Mutant notes: an antibody Fv against the thiamine biosynthesis protein ThiS from Tepidibacillus

Target, ThiS: MVVKITSNIPYLQQLNGEHRVVEKTTVKAFLECLGIKWDEDALVVLNGKISTGQEKLKENDRIQLLIPLAGG
Starting binder, heavy chain (HC) and light chain (LC): VH: QVQLVQSGAEVQKPGASVKVSCKASGYTRSRYDINWVRQATGQGLEWMGWMNIRDGTTGYAQKFQGRVTLTRNTSISTAYMELTSLRSEDTAVYYCATDSGGPFYPKDELAYWGQGTLVTVSS VL: DIQLTQSPSSLSASVGDSVTITCRASQGTVLTLAWYQQRPGKVPEVLIYATDELESGVPSRFSGSGSGTDFTLTISSLQPEDVATYYCQKFQDNTLTFGQGTRLEIK

Predicted complex (target, then binder):
């Protein structure tokens, strides 16, 4: 299956774009296999809806990675 | 200031086990990964495994699968690495290491290292 | 597990030189790569993470680049304190791997 990641986070630039996913997996497991951490401050949007990380990935899923806003 | 303090040097016989501790201090959060890396004298760095200290999720290097077990005691902010069926080639300095932390922070960034624990395996 | 091969295994250079160390991964990926310095008798220290992000407090003469299977660490204007062994490291498939190391000496 193919899924798409978008993010404006500077240290994640290399993750933007399409990813081929061979095995069935959850959103959280997939992202952690890519080499990034999911913690309680992570904000992930899956197909326009906030993700819990437990959702199973599907063909053409769109994943947005967001940094929570700092005060300012 | 994150600080990792490891247990003292160990001498073991072939076939025995060793358990090294790594106590973390200076954390304001309990969700960092603890990595274990070893280095034999005059040799390179060899990654053994990682554990997420909050949920206990682990990953192990294939070479150590079945011989290494990572555990934690979150109430005292301590991670443990146990290596079984020791051989002379397991003689090395064993390090724990962790990252700076943050949302989606890369797992390749090991910013903080313990002082190392020498484990000697000899008959 | 992925394999990382560094080149060269050792090098000798003069103060002020620019040096480049390469790291090749056995498989092409988009995953992150880091560079570590280990000075004699010291614990390892991260220099570069996520391919090209400079760790806080690391001098700007260190830089990283690369993609796919080929990555480089560049040290511009080599200093005496840069005598160390350098390791690349990559996270992939829930595991980390270190390269075999590159020893840098000042002649």

ThiS is a small sulfur-carrier protein of thiamine biosynthesis. Nothing here was measured in a laboratory: the structures and the outcomes alike are computed by a predictive model. Residues are numbered sequentially along each chain shown, not by an antibody scheme.

In the starting model, HC Phe104 in CDR-H3 sits in an oily pocket of the target lined by Ile9, Leu12, Ile36, Ala42, Val44 and Leu65. Around it lie charges: HC Arg29 pairs with target Asp39 and Asp41, HC Arg54 with target Glu40, and HC Asp33 and Asp99 with target Lys37. Target Tyr11 meets HC Pro103, Tyr105 and Pro106 as well as LC Glu53, while LC Phe91 rests on target Gly35. This design is the first reference.

1. HC G102T is a single replacement in CDR-H3, and the mutant is a poorer predicted binder. In the reference, Gly102 only grazes target Asp39. With Thr102 the model settles on no trustworthy placement, so new contacts cannot be read. A side chain where glycine has none may disturb the loop. The reference stays.

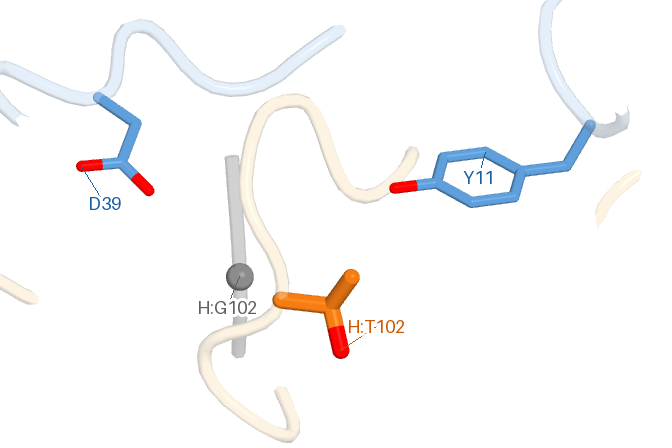
HC G102T, with the old side chain in gray, the new one in orange and target Tyr11 and Asp39 in blue. The close-ups each come from a single predicted structure, whose polar contacts are dashed; the text follows the consensus of the predictions, so the two can differ.

2. HC R31M + HC F104A + LC V30D + LC N94T go in together, and predicted affinity is far lower. Before, HC Phe104 fills the oily pocket and HC Arg31 (CDR-H1) lies against target Asp39; LC Val30 and Asn94 touch the target only lightly. No reliable pose remains afterwards. Alanine is probably too small to fill the pocket, though the four changes cannot be separated. The reference stays.

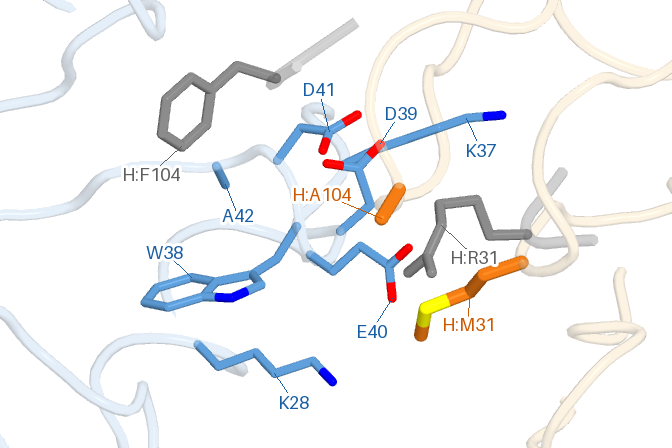
HC F104A and HC R31M laid onto the earlier design's pose, with target Lys28, Lys37, Trp38, Asp39, Glu40, Asp41 and Ala42.

3. HC N52D + HC F104L is a better predicted binder, and becomes the reference. Residue 52, in CDR-H2, makes no steady contact either before or after. Leu104 still fills the pocket, against target Leu12, Ile36, Ala42, Val44 and Leu65, and keeps the backbone pairing with Lys37. Leucine is nonpolar and seems large enough for this site; why it should outdo phenylalanine, the contacts do not say.

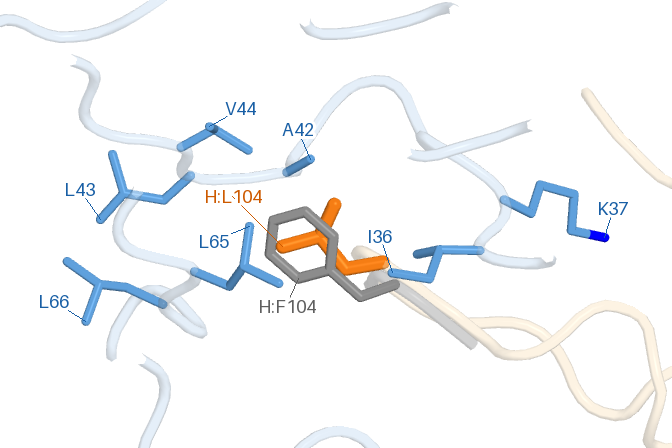
HC F104L, with target Ile36, Lys37, Ala42, Leu43, Val44, Leu65 and Leu66.

4. LC E53T, a single replacement in CDR-L2, is expected to help, and is carried forward. Glu53 and Thr53 both lie against target Tyr11, and LC Val30 now also reaches His19. A plausible reason is that threonine places no charge against the aromatic ring.

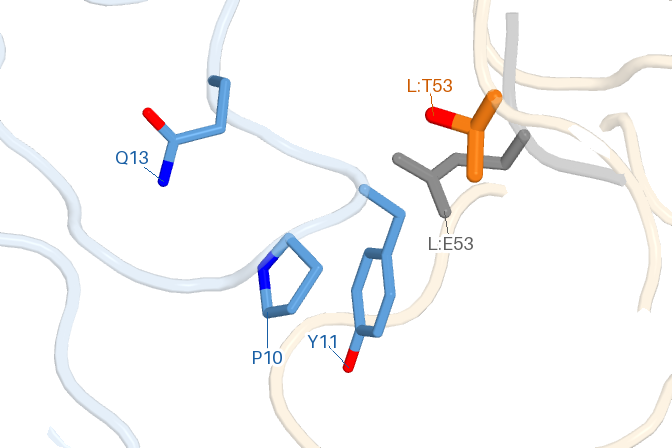
LC E53T, with target Pro10, Tyr11 and Gln13.

5. HC Y105R changes CDR-H3 alone, and predicted affinity is higher; Arg105 joins the reference. Like Tyr105, it covers target Tyr11 and keeps the backbone pairing with Lys37, while LC Thr51 loses its contact with Gln14. The long, flexible arginine chain may lie well along the ring, but the listed contacts hardly differ.

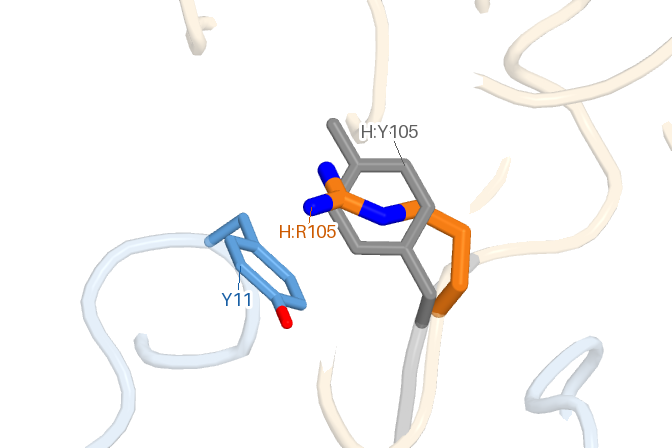
HC Y105R, with target Tyr11.

6. HC S30T + HC G102Y is a poorer predicted binder. Residue 30 (CDR-H1) touches nothing steadily in either form, and Tyr102 merely brushes target Tyr11. Its neighbor Arg105 leaves Tyr11 for Lys37, and LC Thr32 comes away from Gly35. The bulky tyrosine may push the loop out of place. The reference stays.

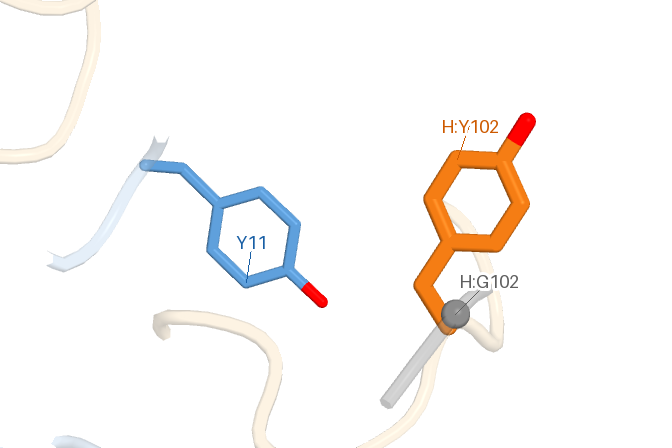
HC G102Y, with target Tyr11.

7. HC G102Y, now by itself, is again expected to hurt. Arg105 once more loses Tyr11, and Leu104 loses Leu12. HC Arg31 gains a salt bridge with Asp39, but HC Asp52 ends up near that same acid. The result fits the idea that this position has little room for a side chain. The reference is unchanged.

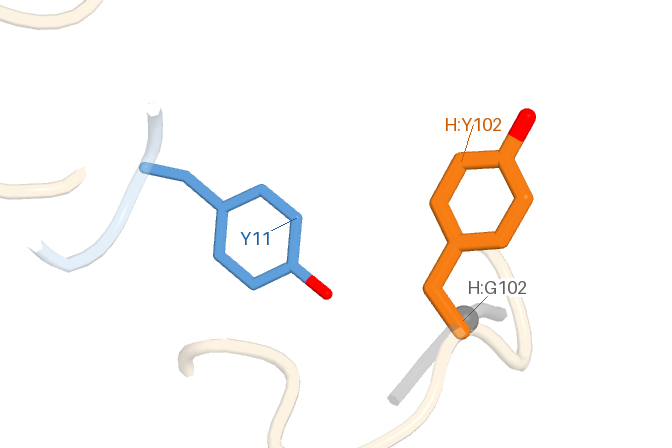
HC G102Y as a single replacement, with target Tyr11.

8. HC R31N + HC R105M + LC T32N + LC T51I is a better predicted binder, and all four replacements are kept. Arg31 had paired with target Glu40 but sat near Lys28 and Lys37; Asn31 has only light contact. Met105 still covers Tyr11, LC Asn32 (CDR-L1) adds a side-chain hydrogen bond to the backbone of Gly35, and LC Ile51 settles on Gln14. Relief of the repulsion between Arg31 and the lysines may contribute, but no single change can be credited.

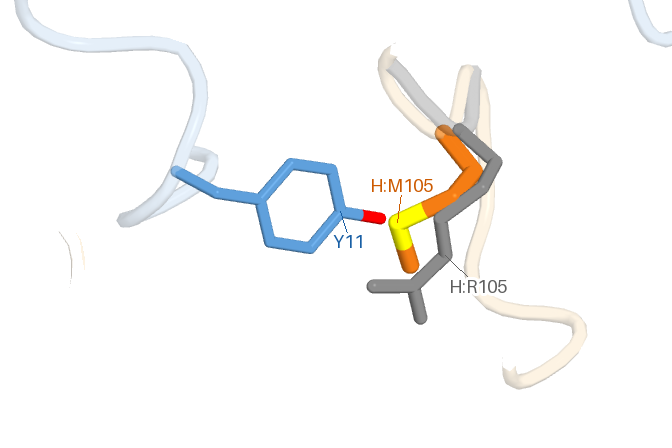
HC R105M, with target Tyr11.

9. HC R54K + LC L31I leaves the prediction about level. Lys54 keeps the salt bridge with target Glu40, as expected when one positive charge replaces another. LC Ile31 (CDR-L1) lies against Leu12 and Leu15, where Leu31 had only grazed Leu34. Neither replacement is carried forward.

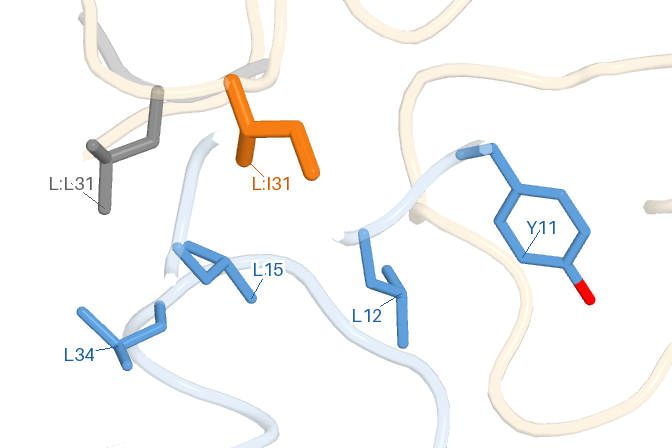
LC L31I, with target Tyr11, Leu12, Leu15 and Leu34.

10. HC N31Q + HC L104V + LC N32Y + LC D52E is a far poorer predicted binder. Val104 gives up target Val44 and Leu65, and LC Glu52 loses the hydrogen bond that Asp52 made to Gln14. LC Tyr32 gains contacts with Leu15, Leu34 and Ile36, which do not rescue the design. Valine may be too short for the pocket, but four changes are mixed here. The reference stays.

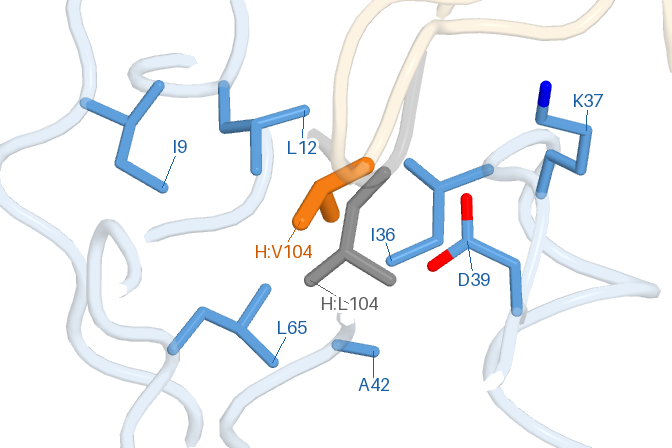
HC L104V, with target Ile9, Leu12, Ile36, Lys37, Asp39, Ala42 and Leu65.

11. HC K107F + LC F91Q is expected to hurt badly. In the reference, Lys107 (CDR-H3) lies along target Gly35, Ile36 and Lys37 and pairs backbone to backbone with Gly35, while LC Phe91 (CDR-L3) covers Gly35 from the other chain. The mutant has no dependable pose. Glutamine lacks the aromatic face of Phe91, which may matter, yet the two effects cannot be split. The reference stays.

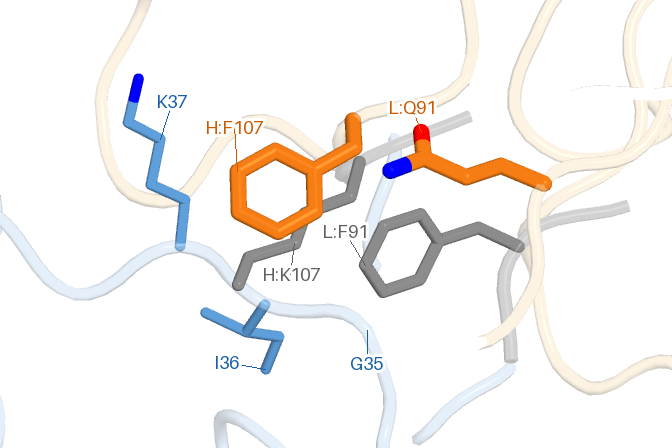
HC K107F and LC F91Q, with target Gly35, Ile36 and Lys37.

12. LC N32M + LC F91Y is a better predicted binder, and becomes the reference. Met32 gives up the hydrogen bond to Gly35 but touches Leu15 as well as Gly35. Tyr91 keeps an aromatic ring on Gly35, reaches Leu34, and adds a side-chain hydrogen bond to the backbone of Glu32. The added nonpolar contact and hydrogen bond are plausible gains, without showing which replacement matters more.

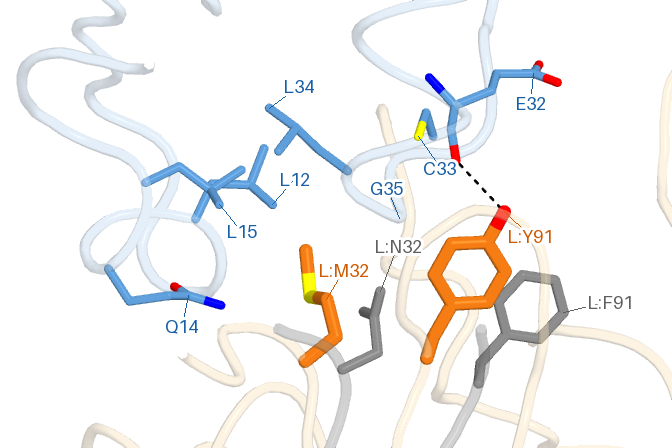
LC N32M and LC F91Y, with target Leu12, Gln14, Leu15, Glu32, Cys33, Leu34 and Gly35.

13. HC R54K + HC K107I gives lower predicted affinity. Lys54 still pairs with Glu40. Ile107 keeps the backbone link to Gly35 but loses the salt bridge that Lys107 makes with target Glu32, along with contacts to Ile36 and Lys37. An uncharged side chain cannot pair with Glu32, a likely part of the loss. The reference stays.

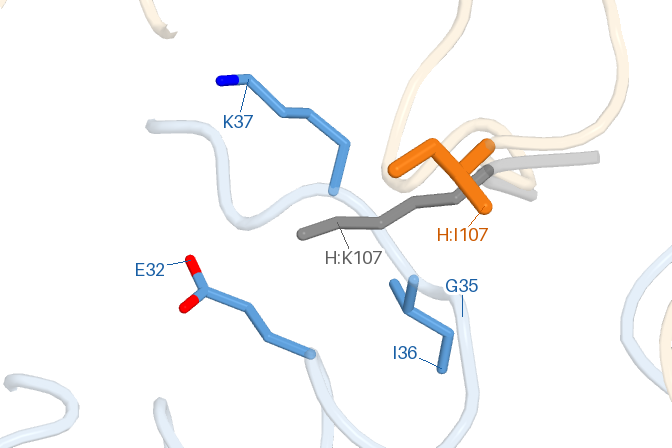
HC K107I, with target Glu32, Gly35, Ile36 and Lys37.

14. LC L31G + LC T53E is a poorer predicted binder. Gly31 loses the contacts with Gln14 and Leu15, including a backbone hydrogen bond to Gln14. Glu53 still lies on Tyr11, but neighboring LC Ala50 lets go of it. Both the missing side chain and the returned charge could contribute. The reference is unchanged.

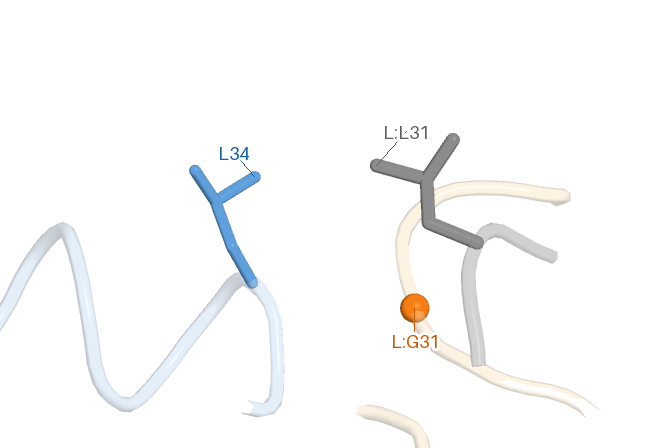
LC L31G, with the old binder laid onto the new pose and target Leu34.

15. HC R29V + LC N94S makes no clear difference to the prediction. Val29 loses the salt bridge with target Asp39, and LC Ser94 has no steady contact. Lys37 changes partners, leaving HC Asp33 and Asp52 for Asp99, which may offset some of the loss. The reference stays.

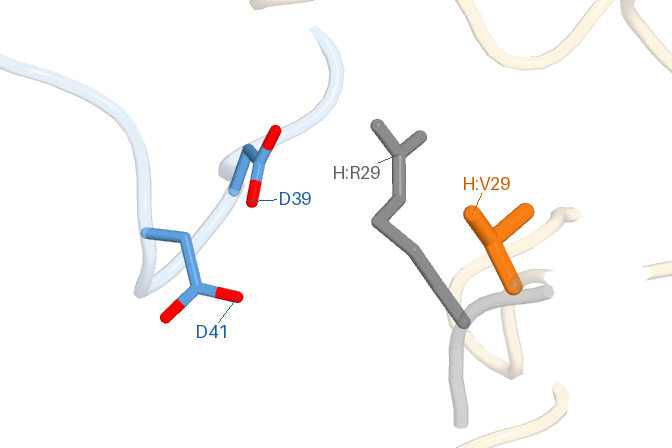
HC R29V, with target Asp39 and Asp41.

16. HC D52A + LC Y91F is also predicted to bind about as well as the reference. Ala52 cannot pair with Lys37, but HC Asp99 takes up that charge. Phe91 loses the hydrogen bond to Glu32 and keeps its place on Leu34 and Gly35, perhaps because the aromatic ring is retained. Neither replacement is adopted.

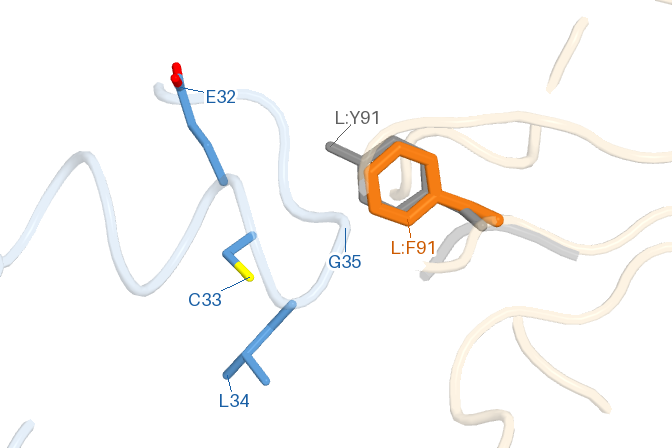
LC Y91F, with target Glu32, Cys33, Leu34 and Gly35.

17. LC L31K, tried alone, leaves predicted affinity essentially unchanged. Lys31 keeps both the backbone hydrogen bond to Gln14 and the contacts with Gln14 and Leu15. Lysine's long carbon chain can probably cover the same surface as leucine. The reference stays.

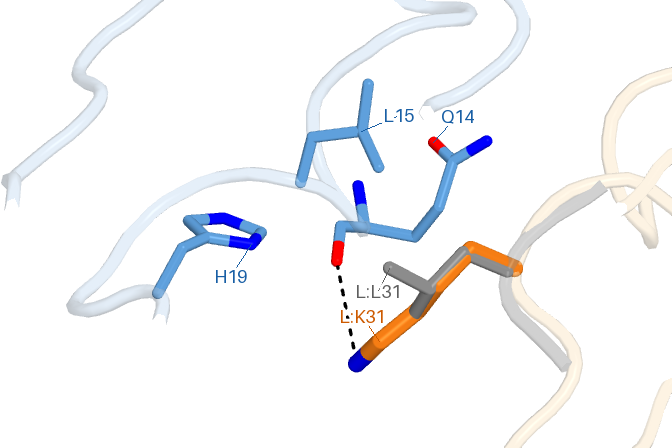
LC L31K, with target Gln14, Leu15 and His19.

The last reference is therefore the overall best, a far better predicted binder than the start. It carries HC R31N + N52D + F104L + Y105M and LC T32M + T51I + E53T + F91Y.

Final binder, HC and LC: VH: QVQLVQSGAEVQKPGASVKVSCKASGYTRSNYDINWVRQATGQGLEWMGWMDIRDGTTGYAQKFQGRVTLTRNTSISTAYMELTSLRSEDTAVYYCATDSGGPLMPKDELAYWGQGTLVTVSS VL: DIQLTQSPSSLSASVGDSVTITCRASQGTVLMLAWYQQRPGKVPEVLIYAIDTLESGVPSRFSGSGSGTDFTLTISSLQPEDVATYYCQKYQDNTLTFGQGTRLEIK

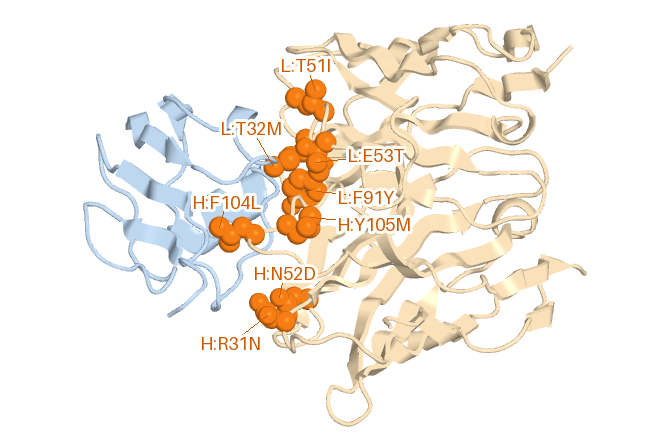
The whole final complex, with the target in pale blue, the binder in pale orange and the side chains that differ from the start as orange spheres.

What this target wants, as far as the predictions go, is an oily center with matched charges around it. HC position 104 favors a sizeable nonpolar side chain in the pocket of Ile36, Ala42, Val44 and Leu65: leucine serves well, while alanine and valine appear only in much poorer mutants, always alongside other changes. Over Tyr11, the predictions favor arginine over tyrosine at HC 105 and accept methionine, and favor uncharged threonine over glutamate at LC 53. HC 102 is best left as glycine, since both threonine and tyrosine are expected to hurt there on their own.

On the Gly35 side, LC 91 favors an aromatic residue, tyrosine or phenylalanine, and HC 107 favors lysine, which can pair with Glu32; the evidence against glutamine, phenylalanine and isoleucine at these sites comes from paired changes. LC 31 tolerates leucine or lysine, and probably isoleucine, but glycine is doubtful. A positive charge at HC 54 suits Glu40, whether arginine or lysine. Lys37 wants an acidic partner, yet HC Asp33, Asp52 and Asp99 seem able to share that role, so losing one need not be costly. The things to avoid are an underfilled pocket, a side chain at HC 102, and a loss of the aromatic ring at LC 91.